Q: What is the starting design, and how does it sit on its target?

A: It is a nanobody against the swarming motility protein from Gorganvirus. All structures and binding effects here come from computation, not measurement. Numbering runs sequentially along each chain, not by an antibody scheme.

Target: MTIQSFRGEYRWLSNFFKCDVELWGQKFNTVENAYQSSKCDNMTDWLMMVNCNTPSEAKSKGRLISIRKDFDSIKLNIMYELLLQKFSDPYFKNKLIQTGNRLIIEGNRWGDTYWGMCNGVGDNHLGKLIMKIRTELIE

Starting nanobody: EVQLVESGGGVVQPGGSLRLSCVASRIPLSRLTMAWYRQTPGNQRDWLATIFPTGSIKYADSVKGRFTVSRDNAKNTVYLQMNSLRPEDTALYYCRDLVNDYWGQGTLVTVSS

Folding the sequences together gives this model.
């Protein structure tokens, strides 16, 4: 059975779910906080972003910062690095392995067709990276 | 599409050192998640180390302390410094663009007395 969204029993798959990740020596409490902070091209924006208390605040403020020029070309690799840290934690690793070979789709209603799918349309890069890591963790 | 070429393999005595190079073209290495693997005949490729765009590095337990990864962005080259080599390190060594799944051709390392 396909996992079609990161809600309910699958909320732990969401980038908004609390986990311990690190980027450039800075610890973050969610993948979303770290990902949005990775967009910065200057120290002032970086300090503002690392002080966000919630992933919602990080997402909102991530729209206001000066975005590094190469972000579109690096964002897939940044997300992979963060997700690998999250799912290497025993709690998340165990839950991810238990999904077996199920298709994982980040279904959303807000139109994100790069990371997820909306109305059956999208590249689902977030789901693809999570499934890639699931395979890598099983060996 | 990145192109990857490994070099620096050769024959070395046990306890010796060797530095492998992986030169990338068409895409800056600072944007890529690069990994080193090795393979012995009849076996799957074993992961050794990964360097991320951030410069963070992870190592397999089997090589931690003996192998060091580094990156020179100006030369678009990632390195694997191998110290205290043992006969069981004899293998074909590959670099890989881990996220996009591109592999180099490999470079052979032989550790024998």
């Amino acid at each position: 059975m396909t996992i079609q969204s990161f809600r309910g029993e699958y909320r732990w798959l969401s980038n908004f779910f609390k986990c311990d990740v690190e980027l450039w020596g800075q610890k973050f409490n969610t993948v979303e906080n770290a990902y949005q902070s990775s967009k910065c091209d200057n120290m002032t924006d970086w300090l503002m972003m690392v002080n966000c208390n919630t992933p919602s605040e990080a997402k909102s403020k991530g729209r206001l910062i000066s975005i590094r020029k190469d972000f579109d070309s690096i964002k897939l690799n940044i997300m992979y690095e963060l997700l690998l840290q999250k799912f290497s934690d025993p709690y998340f690793k165990n839950k991810l392995i238990q999904t077996g070979n199920r298709l994982i789709i980040e279904g959303n209603r807000w139109g994100d067709t790069y990371w997820g799918m909306c109305n059956g349309v999208g590249d689902n890069h977030l789901g693809k990276l999570i499934m890639k890591i699931r395979t890598e963790l099983i060996e | 599409e990145v192109q990857l070429v490994e070099s620096g393999g050769g024959v070395v005595q046990p306890g010796g050192s060797l530095r492998l190079s992986c030169v990338a073209s068409r895409i800056p290495l600072s944007r890529l998640t690069m990994a080193w693997y090795r393979q012995t005949p009849g076996n799957q490729r074993d992961w050794l180390a990964t360097i991320f765009p951030t410069g963070s590095i992870k190592y397999a337990d089997s090589v931690k302390g003996r192998f060091t990864v580094s990156r020179d962005n100006a030369k678009n080259t990632v390195y694997l410094q191998m110290n205290s080599l043992r006969p069981e390190d004899t293998a074909l060594y590959y670099c890989r663009d881990l996220v996009n799944d591109y592999w180099g051709q490999g470079t052979l390392v032989t550790v024998s007395s």

The binder's loops gather around a target helix. In CDR1, Arg31 hydrogen-bonds to target Ser73, and both it and Thr33 bond to target Asn77. In CDR2, Phe52, Pro53 and Thr54 cover the target from Ile74 to Leu84, with Thr54 also reaching target Leu23 and Trp24. In CDR3, Leu98 and Val99 lean on target Tyr80, while Arg96 sits near a like charge, target Lys132.

Q: The first step swaps in F52L and L98W. How does its affinity compare with the start?

A: It is predicted to fall far short. Binder Phe52 lies against target Tyr80, Glu81 and Leu84, while Leu98 touches Tyr80 and makes a backbone hydrogen bond with target Lys132. The variant has no reliable placement, so lost ring surface at 52 and added bulk at 98 are only possible causes. The start remains the parent, the design each step builds on.

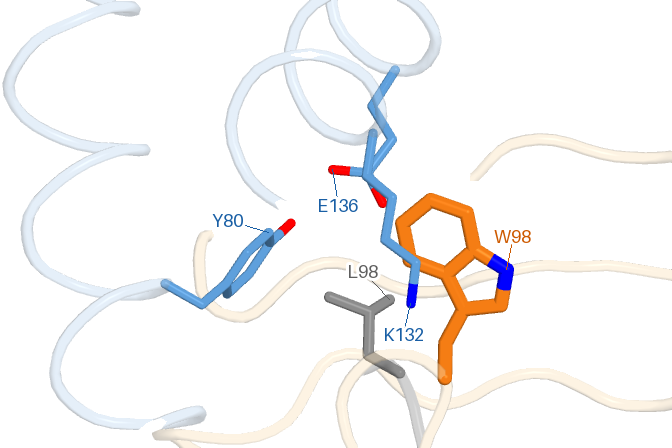
L98W beside target Tyr80, Lys132 and Glu136, with the old side chain gray, the new one orange and target residues blue. Only one of the repeated predictions is pictured each time, with dashes for its possible hydrogen bonds; the text counts only contacts that most of the models share.

Q: Is F52Y with S56T harmful or helpful?

A: Very harmful, by prediction. Tyrosine adds a hydroxyl to the binder's ring at 52, and threonine adds a methyl to Ser56, which only grazes target Glu81. Small as these changes are, no dependable complex emerges, and the contacts do not say why.

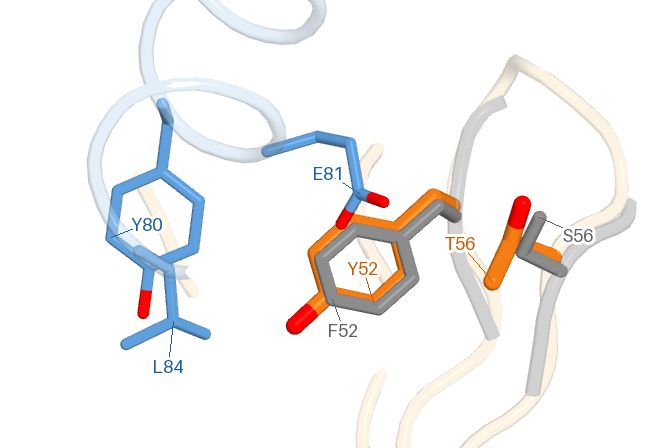
F52Y and S56T with target Tyr80, Glu81 and Leu84.

Q: After R31N and V99N, does the binder attach better?

A: No, it is expected to attach far less well. Binder Val99 nestles against target Leu76, Asn77 and Tyr80, where a polar amide may be a poor substitute. Asparagine at 31 also shortens the residue that meets target Ser73. The variant's position is uncertain, and neither swap can be singled out.

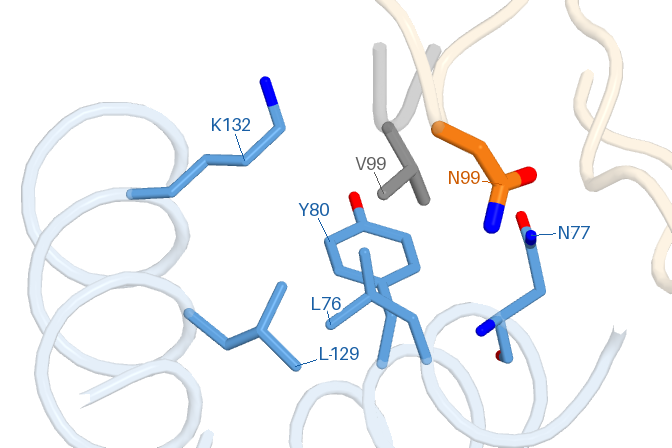
V99N laid onto the parent's pose, with target Leu76, Asn77, Tyr80, Leu129 and Lys132.

Q: How does F52N with N100R compare with the parent?

A: Its computed affinity is far lower, with no convincing fit. A small amide probably cannot replace the binder's Phe52 ring against target Tyr80 and Leu84. Binder Asn100 merely brushes target Leu76, but a long, charged arginine there may cause trouble too.

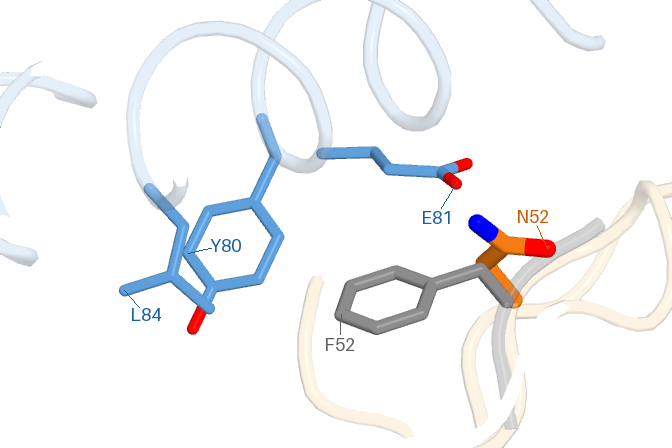
F52N laid onto the parent's pose, with target Tyr80, Glu81 and Leu84.

Q: Do S30D and V99F hurt or help?

A: They appear to hurt badly, and the modelled binder finds no settled position. Aspartate puts a charge at binder position 30, at the fringe of target Ile74. Phenylalanine keeps 99 hydrophobic but may overfill valine's space by target Leu76 and Tyr80.

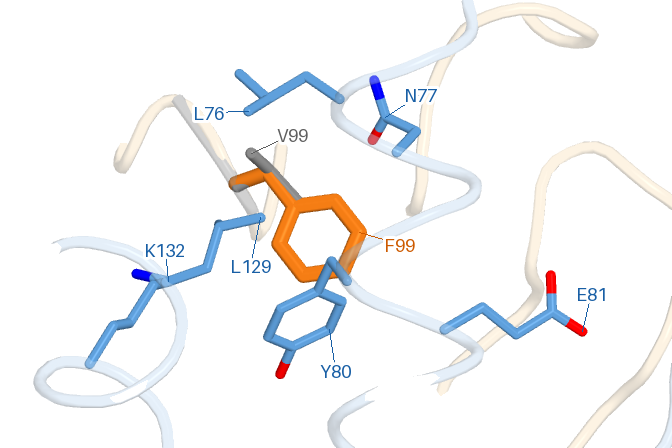
V99F laid onto the parent's pose, with target Leu76, Asn77, Tyr80, Glu81, Leu129 and Lys132.

Q: Does the binder hold on better with L98F and N100P?

A: No, the predicted hold is far weaker, and its geometry is unresolved. A ring replaces binder Leu98 beside target Tyr80, while proline restricts the CDR3 backbone. Either might disturb the backbone bond between 98 and target Lys132.

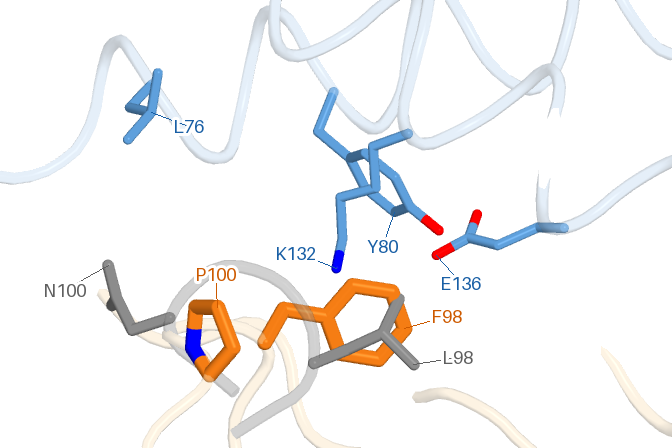
L98F and N100P laid onto the parent's pose, with target Leu76, Tyr80, Lys132 and Glu136.

Q: Where do R31K and T33Y leave affinity?

A: Far below the parent's, as computed, with no trustworthy pose. Lysine keeps the binder's positive charge at 31. Tyrosine is the more drastic change: binder Thr33 hydrogen-bonds to target Asn77 and touches Tyr80, and a large ring may not fit there. That suspicion rests on chemistry, since the swaps come together.

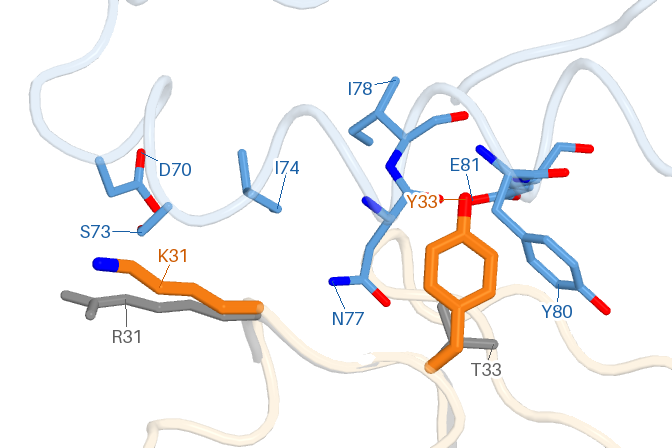
T33Y and R31K laid onto the parent's pose, with target Asp70, Ser73, Ile74, Asn77, Ile78, Tyr80 and Glu81.

Q: Is R31I with F52Y harmful or helpful?

A: Strongly harmful, the predictions suggest. Isoleucine has no side-chain group to bond with target Ser73, and tyrosine again alters the ring facing target Tyr80, Glu81 and Leu84. The binder cannot be placed with confidence. F52Y has now fared badly with different partners, hinting that its hydroxyl is unwelcome.

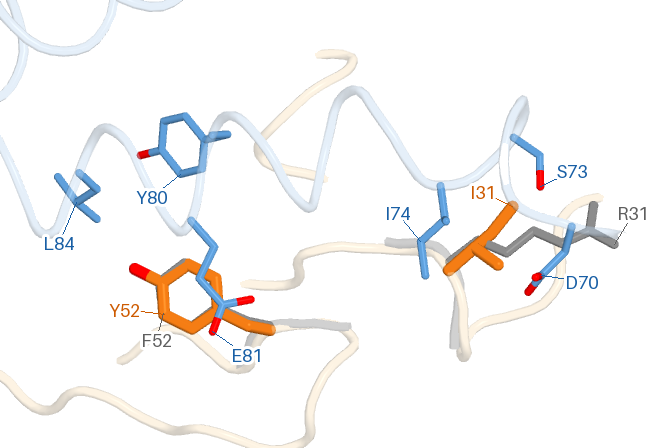
F52Y and R31I laid onto the parent's pose, with target Asp70, Ser73, Ile74, Tyr80, Glu81 and Leu84.

Q: Does the binder attach better after T54N and S56K?

A: No, it is predicted to attach less well. Binder Thr54 touches target Leu23 and Trp24 and hydrogen-bonds to Glu81, whereas neither Asn54 nor Lys56 keeps a lasting contact. The binder shifts: Arg31 and Thr33 each lose a bond to target Asn77, and Phe52 leaves target Glu81. Binder Ile27 now meets target Ser73, and Pro28 meets target Asp70 and Ile74, apparently without making up the loss. Asparagine may be too polar for the patch at Leu23 and Trp24.

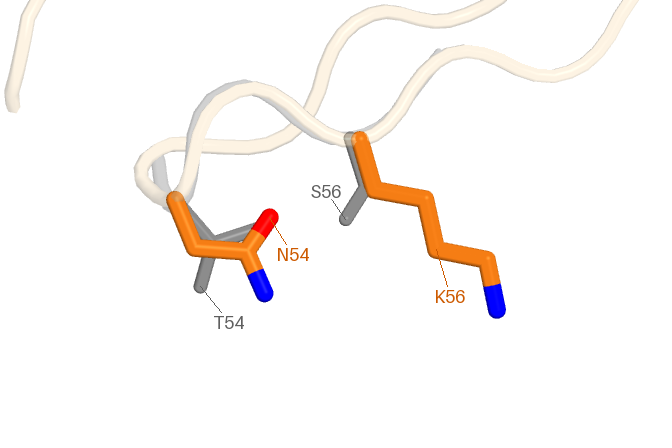
T54N and S56K, with the old binder laid onto the new pose and no target residue close enough to draw.

Q: How does F52L with S56T measure up?

A: It falls far short in predicted affinity, with no clear docking position. Leucine offers target Tyr80 and Leu84 less flat surface than binder Phe52 does, which may matter. But both swaps have appeared in other poor pairs, so Thr56, near target Glu81, could share the blame.

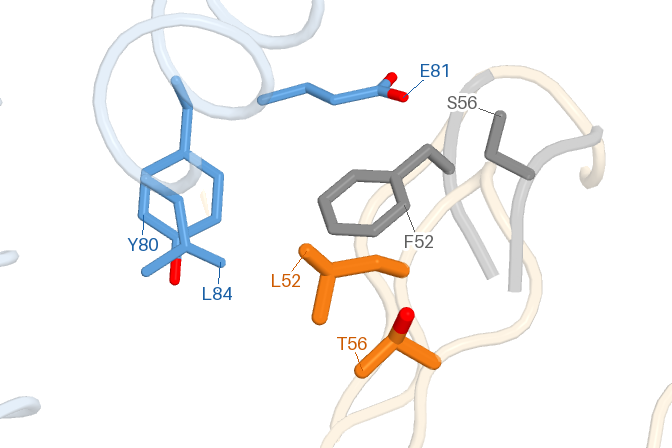
F52L and S56T with target Tyr80, Glu81 and Leu84.

Q: Are R31K and P53V harmful or helpful?

A: Very helpful, by prediction, and this becomes the parent. Binder Lys31 gives up arginine's hydrogen bond to target Ser73, but still touches it, adds Ile74 and keeps the backbone bond to Asn77. Binder Val53 retains proline's contacts with target Ile74 and Asn77 and reaches Ile78. Binder Thr54 also gains a backbone bond with target Trp24. Fuller hydrophobic contact and a loop freed from proline could explain the gain, though neither swap is isolated.

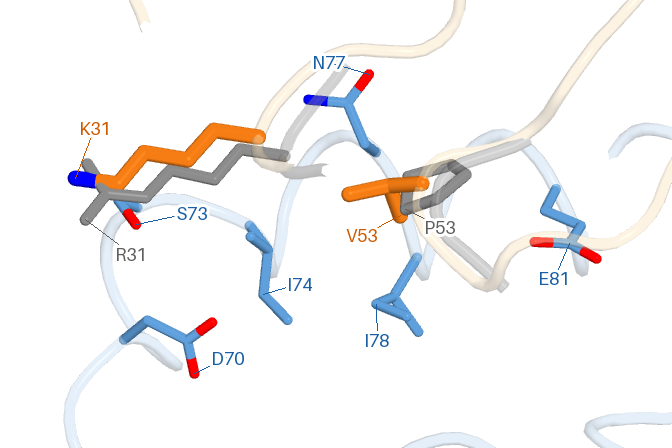
R31K and P53V with target Asp70, Ser73, Ile74, Asn77, Ile78 and Glu81.

Q: Do K31S and S56G make the new parent attach better?

A: No, it is expected to attach about as before, so the parent stays. Binder Ser31 trades lysine's packing against target Ser73 and Ile74 for a hydrogen bond to Ser73, and the backbone bond to Asn77 survives. Gly56 drops a faint contact with target Glu81. Position 31 therefore seems not to need length or charge.

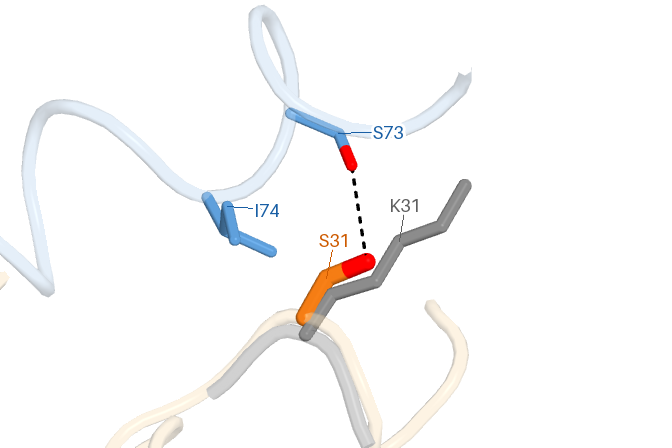
K31S with target Ser73 and Ile74.

Q: How does T33M with F52W compare?

A: Its modelled affinity is far below the parent's. Methionine removes the hydroxyl from binder position 33, beside target Asn77, and tryptophan enlarges the ring against target Tyr80, Glu81 and Leu84. Crowding is plausible, but there is no credible structure to confirm it.

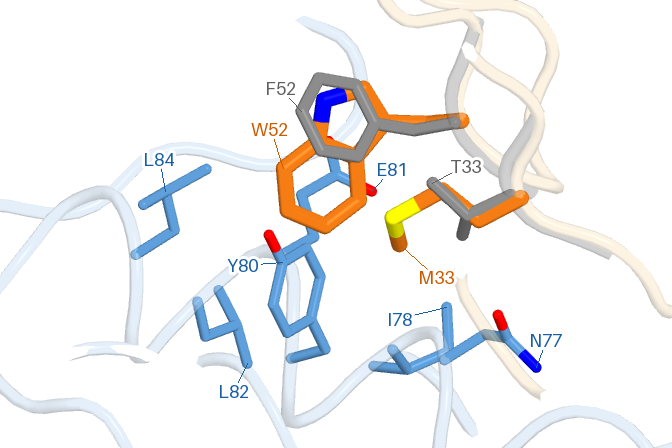
F52W and T33M laid onto the parent's pose, with target Asn77, Ile78, Tyr80, Glu81, Leu82 and Leu84.

Q: Do T33R and T54H hurt or help?

A: They are predicted to hurt greatly, leaving the binder without a well-defined seat. Binder Thr33 bonds to target Asn77, and Thr54 to target Trp24 and Glu81. Arginine may be too long for the first site, and histidine's polar ring may suit the second poorly.

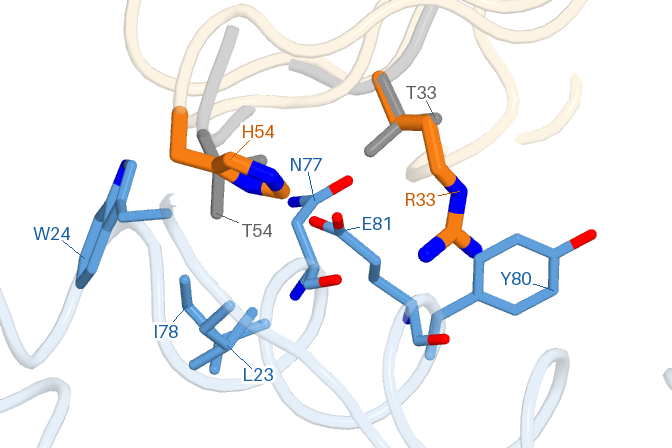
T54H and T33R laid onto the parent's pose, with target Leu23, Trp24, Asn77, Ile78, Tyr80 and Glu81.

Q: After T54L and L98R, does the binder attach better?

A: Yes, it is predicted to attach better, and both swaps are kept. Binder Leu54 loses threonine's hydrogen bonds but settles against target Leu23, Trp24 and Ile78, while binder Ser56 picks up a bond to target Glu81. Binder Arg98 keeps leucine's contact with target Tyr80 and the backbone bond to Lys132, adding a hydrogen bond to Tyr80 and a salt bridge with target Glu136. Each side chain seems to match its surroundings, though their shares of the gain are unknown.

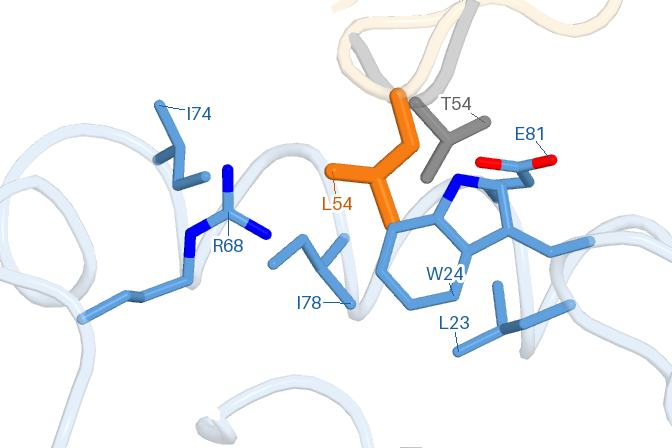
T54L with target Leu23, Trp24, Arg68, Ile74, Ile78 and Glu81.

Q: Which design is best overall?

A: The one carrying R31K, P53V, T54L and L98R. It has a confidently modelled interface and is predicted to bind far better than the start.

Its sequence: EVQLVESGGGVVQPGGSLRLSCVASRIPLSKLTMAWYRQTPGNQRDWLATIFVLGSIKYADSVKGRFTVSRDNAKNTVYLQMNSLRPEDTALYYCRDRVNDYWGQGTLVTVSS

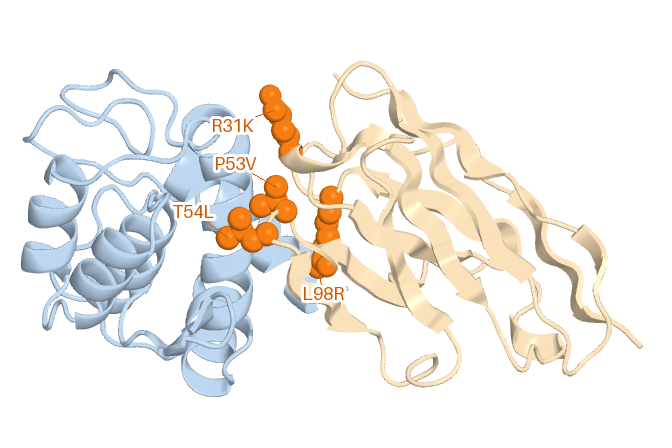
The whole final complex, with the target pale blue, the binder pale orange and side chains that differ from the start as orange spheres.

Q: What does this target want from a binder?

A: The predictions favor a close-fitting core against its helix: binder Thr33 bonding to target Asn77, Phe52 against target Tyr80, Glu81 and Leu84, and a compact Val99 by target Leu76 and Tyr80. Every variant altering one of these fares far worse, although always with a second swap.

Around that core, they favor aliphatic side chains at binder 53 and 54 for target Leu23, Trp24, Ile74 and Ile78, with Ser56 bonding to target Glu81. Arginine at 98 reaches target Tyr80 and Glu136, and binder Asp101 forms a salt bridge with target Lys132 in the best design. Lysine or serine can serve at 31, keeping the backbone bond to target Asn77.

The predictions argue against bulk at 33, replacing Phe52, asparagine or histidine at 54, aromatic rings at 98, and a polar or larger residue at 99.